# Designing a minibinder against the HigA antidote protein

Our target is a HigA family addiction module antidote protein, the antitoxin half of a bacterial toxin–antitoxin pair.

Target sequence: MERRPVHPGSVFLEDVMKPLNLSVTDAARMLGVSRKTLSEFVNEKASLSPEMALRISKATNTSAESWLNMQLKLTIWNARQHEPDNVIPFPLAV

Our 72-residue starting binder: DEEERRRIEEAERKYKEAKRLLSSYAKKLREFRRSSGGGSEESPRVEETLQQEARKALQYILQLLQEIQEEQ

Folding the sequences together gives this model.
Amino acid sequence: MERRPVHPGSVFLEDVMKPLNLSVTDAARMLGVSRKTLSEFVNEKASLSPEMALRISKATNTSAESWLNMQLKLTIWNARQHEPDNVIPFPLAV
Amino acid sequence: DEEERRRIEEAERKYKEAKRLLSSYAKKLREFRRSSGGGSEESPRVEETLQQEARKALQYILQLLQEIQEEQ
């Protein structure tokens, strides 16, 4: 699409950590990851891994797939900024 | 198109309200736990209710965020 999709790290910061008054240090401890790992995620420096999605899902009782779908949309959007122009379509059956 | 814009604006309003609601339940939980010392006989049902409401608010926030995104 035209707009950059939201990064799941910013959603986690703005819609989970801030409302729950959780610091990066406390949230990282509760997720079982290093402070650096969580900091890079919430500052949009690292993508959401399936492992992190499962940790967030367990900690929040939310769907891991919902979090990964956000990342999927962003990943596809990023790739489309450099869309390949050397691809020949496969012949498709009717 | 005008209707789609109005729907998105309504979803954004609900999203902000849901975030306020989650914050309110989270605050009540912190205050409840602080005042109870973690062991009041009344507290198991009250705390469980507050946790359930916070969880519902979070799930609603994620649903609304999905509706606000203009993809597909």

The site is largely helical, taking in the target's V11 to L20 and A59 to K73, with loop residues nearby. The binder approaches it with two helices. Helix 1 lies along the target's D15, P19, L20 and N21, while helix 2 meets V11, D15, V16, T60, N61, T62 and W67.

Every complex we discuss is a computer model, and every binding outcome is a prediction from it, with nothing measured. Each variant is built on the best design so far, the incumbent, and compared with it. Substitutions always refer to the binder.

## R55→F

We begin on helix 2, where R55 only grazes the target's T60. Replacing it with phenylalanine is predicted to be advantageous. The ring rests against T60 and N61, although binder R30 loses touch with the target's N21. A flat, nonpolar side chain probably covers this patch better than a flexible, charged one. This variant becomes the incumbent.

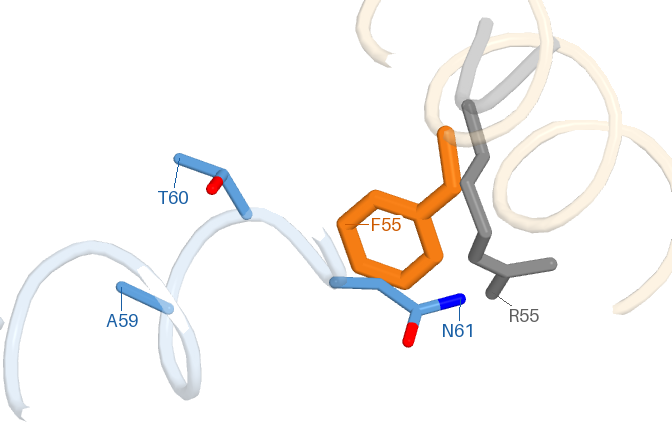
R55→F beside the target's A59, T60 and N61, with the old side chain gray, the new one orange and target residues blue. The close-ups each come from a single predicted structure, whose polar contacts are dashed; the description keeps to bonds found in a majority of the models.

## F55→I and Q69→M

Now F55, which touches the target's T60 and N61, becomes isoleucine, and Q69, which touches V6, becomes methionine. The pair is predicted to be damaging. I55 keeps N61 but loses T60, M69 trades V6 for M70 and K73, and binder R30 regains N21. Either lost contact could matter, and we cannot separate them. The incumbent stays.

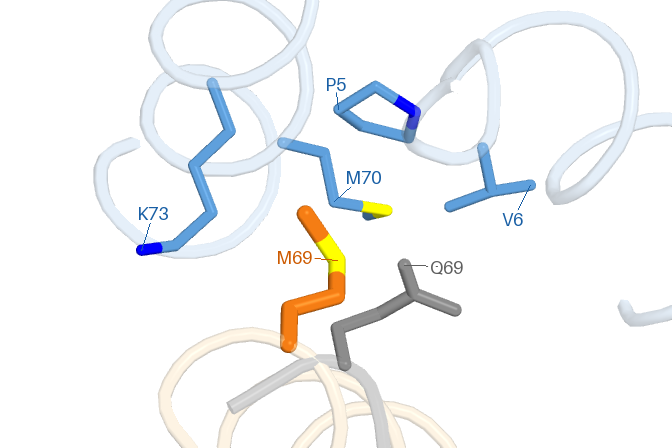
Q69→M with the target's P5, V6, M70 and K73.

## L62→I

Binder L62 nestles against the target's T62 and W67. Here we swap it for its isomer, and the change is predicted to be damaging. Isoleucine holds W67 but lets go of T62, despite a new hydrogen bond from binder Q66 to the target's S66. Branching closer to the backbone seems to fit less well, so leucine remains.

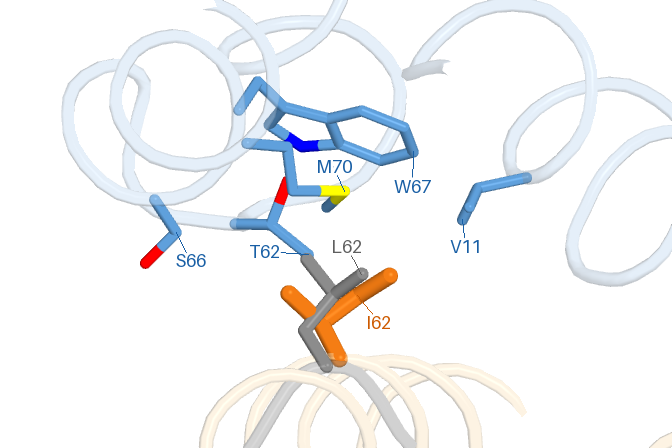
L62→I with the target's V11, T62, S66, W67 and M70.

## L65→F

One turn along, L65 leans on the target's V11. Phenylalanine is predicted to be tolerated, leaving binding about the same. The ring reaches V6 as well as V11, but that extra contact brings no evident benefit, and we keep the incumbent.

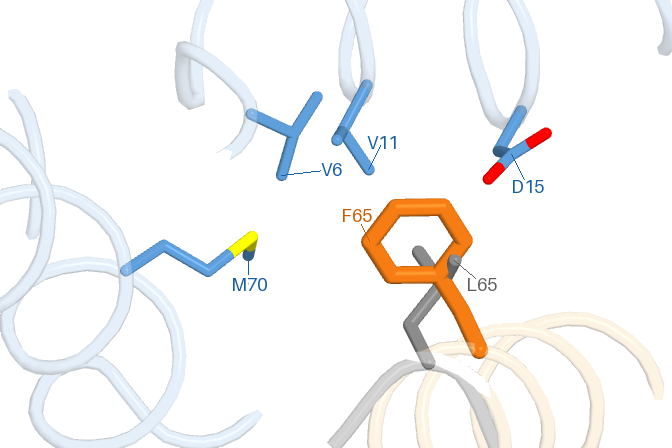
L65→F with the target's V6, V11, D15 and M70.

## L62→F

What about a ring in place of L62, against the target's T62 and W67? It is predicted to be damaging. F62 keeps those neighbors and adds S66 and M70, so the contacts alone don't explain the decline. Perhaps the bulk strains the fit. L62 stays.

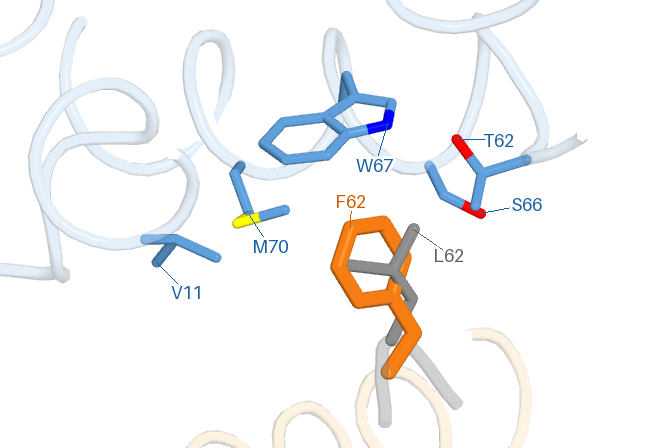
L62→F with the target's V11, T62, S66, W67 and M70.

## L58→Y and L62→M

Binder L58 sits among the target's V16, T60 and T62, next to L62 on T62 and W67. Changing both leucines, to tyrosine and methionine respectively, is predicted to be severely damaging. No reliable bound arrangement emerges. Tyrosine may be too large or methionine too flexible, but neither is isolated here. Both leucines remain.

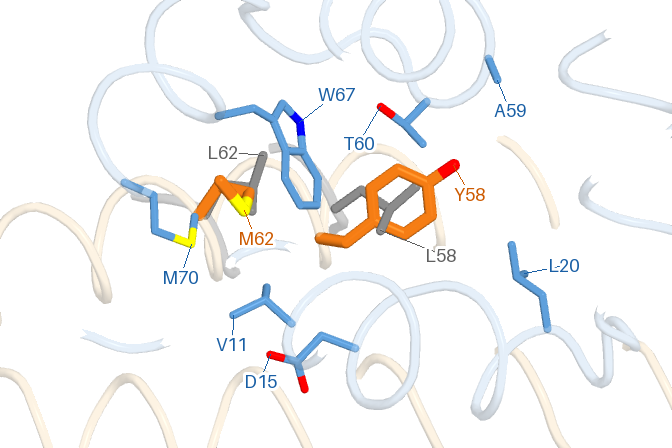
L58→Y and L62→M with the target's V11, D15, L20, A59, T60, W67 and M70.

## I61→R

Binder I61 lies against the target's D15, a hydrocarbon beside a carboxylate. Arginine here is predicted to be strongly advantageous. R61 preserves the contact and adds a salt bridge, and that charge pairing is the likely source of the gain.

Helix 1 adjusts too. Binder Y15 leaves D15, while K19 lies less closely against it but keeps its salt bridge and gains a hydrogen bond to the backbone of E14. Binder L22 now meets D15, and A26 meets P19. This is our new incumbent, carrying F55 and R61.

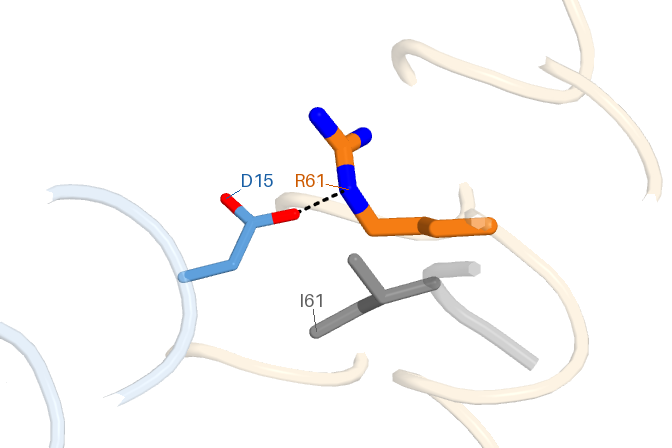
I61→R with the target's D15.

## K19→G and R30→E

In this incumbent, K19 engages the target's E14 backbone and D15 side chain, and R30 hydrogen-bonds to the backbone of P19. We make them glycine and glutamate. Together they are predicted to be highly damaging, and the binder's placement becomes uncertain. Glycine removes a charge partner and may loosen the helix, while glutamate cannot donate a hydrogen bond to a carbonyl. Either could be responsible, and neither is kept.

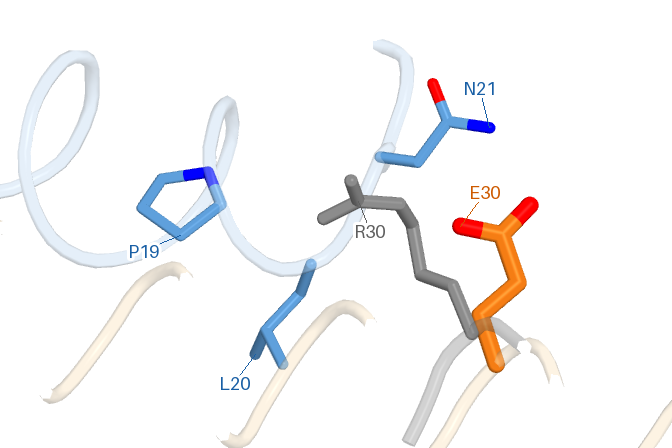
R30→E with the target's P19, L20 and N21.

## L62→I and L65→F

Binder L62 now contacts the target's T62, S66 and W67, and L65 contacts V6 and M70. Combining isoleucine at 62 with phenylalanine at 65 is predicted to do major damage. The model finds no convincing complex. Reshaping neighboring side chains may spoil the fit of this helix face, though the pair cannot tell us how much each contributes. The incumbent holds.

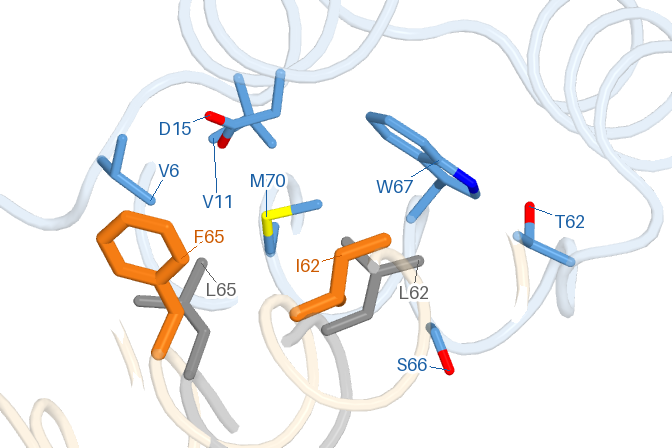
L62→I and L65→F with the target's V6, V11, D15, T62, S66, W67 and M70.

## L65→F alongside R61

Take the phenylalanine by itself, replacing the leucine that touches the target's V6 and M70. This time it is predicted to be severely damaging, with no dependable binding geometry. The same substitution was tolerated before R61 arrived, so the adjusted interface may leave less room for a ring. Tolerance in one background need not transfer to another, and L65 stays.

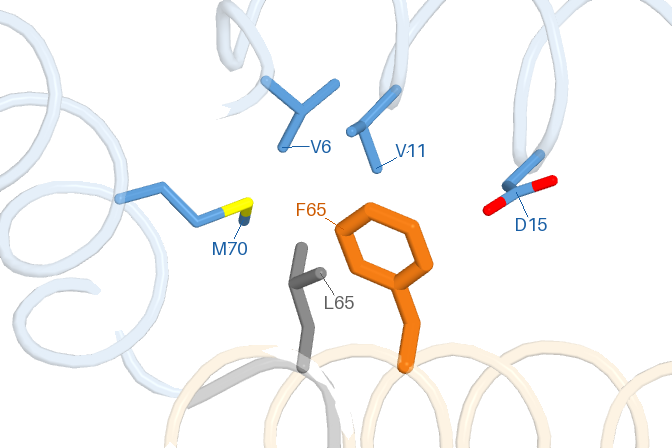
L65→F with the target's V6, V11, D15 and M70.

## L22→H

On helix 1, L22 rests against the target's D15. Histidine in its place is predicted to be very damaging. H22 does hydrogen-bond to the backbone of D15 and touch P19, but binder K19 loses its bond to the E14 backbone. The polar ring may disturb its neighbor's position at a cost the new bond cannot repay. We retain leucine.

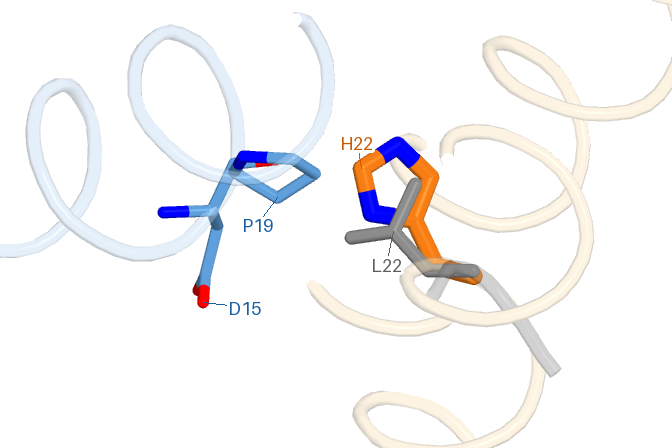
L22→H with the target's D15 and P19.

## F55→T and Q69→I

Binder F55 currently covers the target's L20 and T60, while Q69 touches P5 and hydrogen-bonds to the backbone of V6. With threonine at 55 and isoleucine at 69, the prediction is heavy damage. The binder has no clear placement. Threonine offers less nonpolar surface, and isoleucine's side chain cannot hydrogen-bond, so both are plausible causes. Neither goes forward.

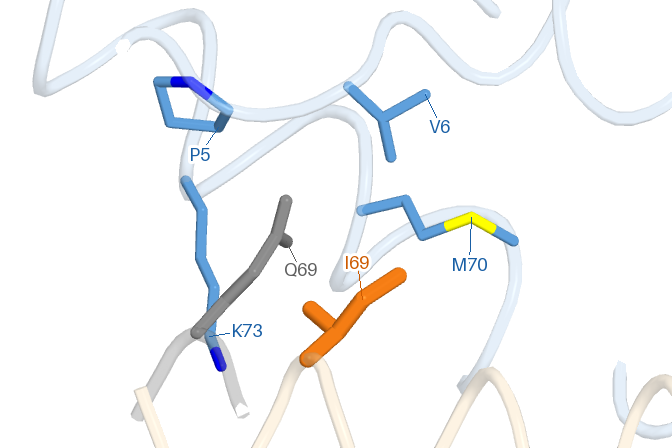
Q69→I with the target's P5, V6, M70 and K73.

## K16→E

Binder K16 has no lasting contact with the target. Reversing its charge is predicted to be strongly damaging. E16 makes no lasting contact either, yet binder K19 loses both its E14 hydrogen bond and its D15 salt bridge. The effect looks indirect: a nearby glutamate might draw K19 away, or repel the acidic patch. K16 is kept.

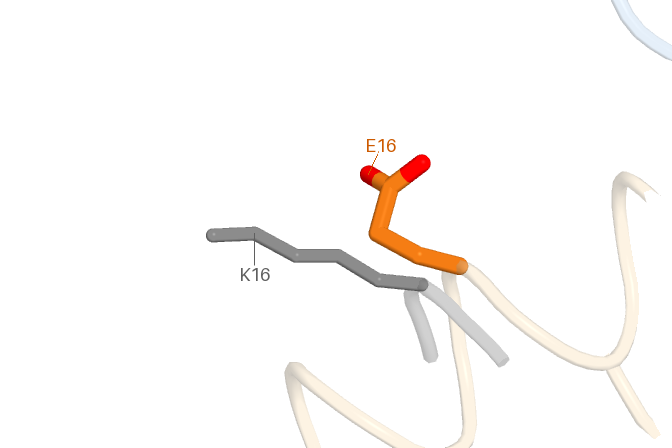
K16→E, with no target residue close enough to be drawn.

## L62→R

We return to L62, set against the target's T62, S66 and W67, and try arginine. The substitution is predicted to be severely damaging, and no trustworthy complex forms in the model. Unlike position 61, this position has no acidic partner among its contacts, so a long, charged side chain is probably hard to accommodate. The incumbent is unchanged.

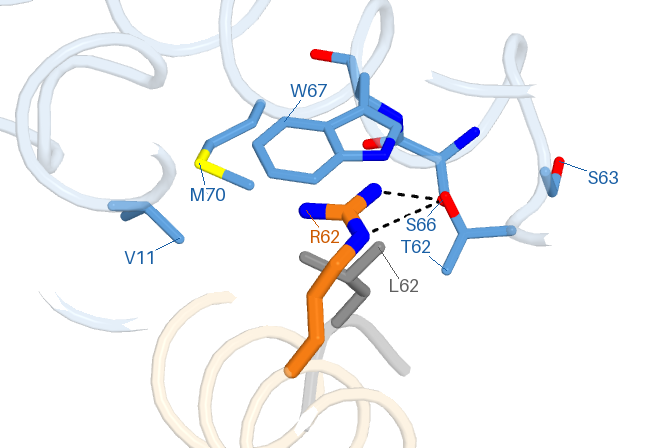
L62→R with the target's V11, T62, S63, S66, W67 and M70.

## F55→Y and L65→M

Next, F55 on the target's L20 and T60 becomes tyrosine, and L65 on V6 and M70 becomes methionine. Major damage is predicted for this combination. Y55 hydrogen-bonds to the backbone of A59 and touches T60 and N61, but leaves L20. M65 keeps V6 and M70 and adds V11. Meanwhile binder Q69 abandons P5 and the V6 backbone for K73. The losses may outweigh the gains, though we cannot assign them to either substitution. Both are dropped.

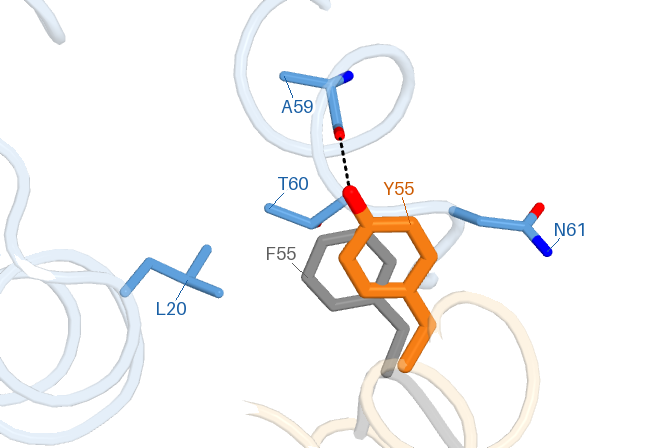
F55→Y with the target's L20, A59, T60 and N61.

## L65→N

Binder L65 meets the target's nonpolar V6 and M70, and asparagine offers a polar side chain of similar shape. It is predicted to be highly damaging, leaving the bound arrangement unresolved. An amide likely gives up water here without finding a good partner in return. Leucine stays.

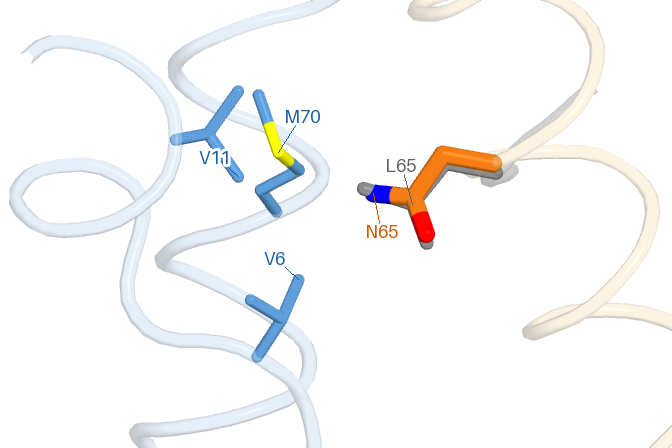
L65→N with the target's V6, V11 and M70.

## K19→E

Now we change only K19, the partner of the target's D15 side chain and E14 backbone. Glutamate is predicted to be very damaging. E19 holds no persistent contact with the target, as we might expect of a negative charge facing acidic residues. Together with the earlier glycine variant, this suggests that the lysine's positive charge matters, and it remains.

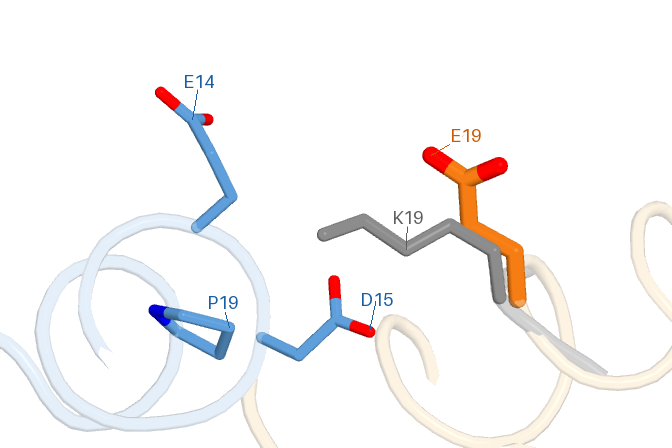
K19→E with the target's E14, D15 and P19.

## L62→F alongside R61

Phenylalanine again replaces L62, which in this incumbent touches the target's T62, S66 and W67. The predicted damage is large, and this time the model cannot place the binder with confidence. Every replacement tried here has been in a poorer variant, suggesting that both leucine's shape and its nonpolar character suit the spot. We keep it.

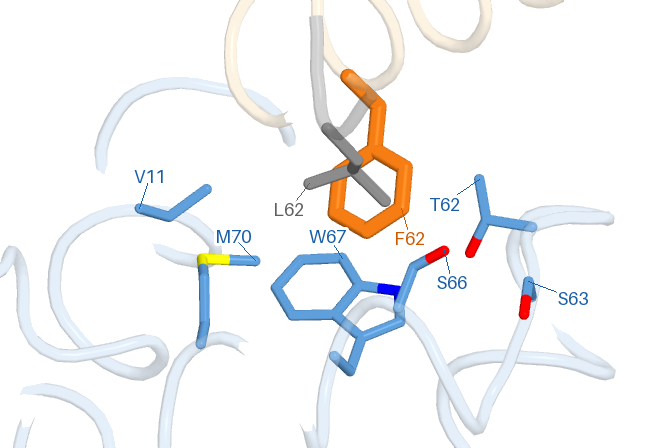
L62→F with the target's V11, T62, S63, S66, W67 and M70.

## R30→N and A54→V

Binder R30 hydrogen-bonds to the backbone of the target's P19, while A54 has no regular target contact. Asparagine and valine, introduced together, are predicted to be advantageous. N30 preserves the hydrogen bond, and V54 just brushes L20. Elsewhere, binder L22 gains P19 and L58 gains W67. The interface may be seated more snugly, but neither substitution can claim the credit alone. Both are carried forward.

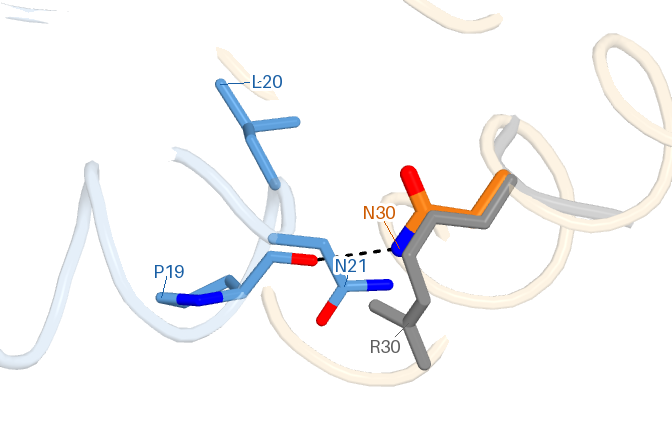
R30→N with the target's P19, L20 and N21.

## The design with R30→N, A54→V, R55→F and I61→R

That incumbent is the best design overall. Its modelled interface is confident, and its predicted binding is far better than that of the start.

Final sequence: DEEERRRIEEAERKYKEAKRLLSSYAKKLNEFRRSSGGGSEESPRVEETLQQEVFKALQYRLQLLQEIQEEQ

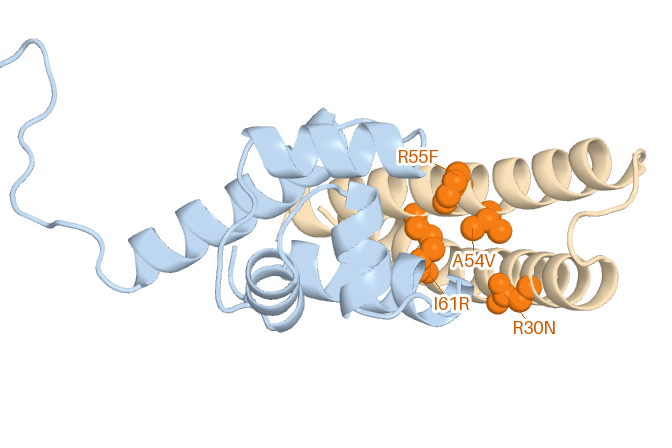
The whole final complex, with the target pale blue, the binder pale orange and side chains that differ from the start as orange spheres.

## What this target wants from a binder

The predictions favor positive charge around the target's D15. Binder K19 and R61 both form salt bridges to it, and R61 brings the largest single gain. They disfavor glutamate at binder position 19, and even at 16, which makes no direct contact.

They also favor a closely fitted nonpolar face on helix 2. Binder F55 covers the target's L20 and T60, L58 reaches V16, T60, T62 and W67, L62 meets T62, S66 and W67, and L65 meets V6 and M70. Leucine is the preferred choice at 62 and 65. Avoid isoleucine or arginine at 62, asparagine at 65, and phenylalanine at either once R61 is present. The case for L58 is less direct, since it changes only as part of a pair.

Around that core, the models favor leucine over histidine at binder position 22, and they retain hydrogen bonds to the target's backbone from N30, Q59 and Q69, although the worth of these is not isolated. Extra contacts alone are a poor guide: the favored designs keep the charge pairs at D15 and the close leucine fit together.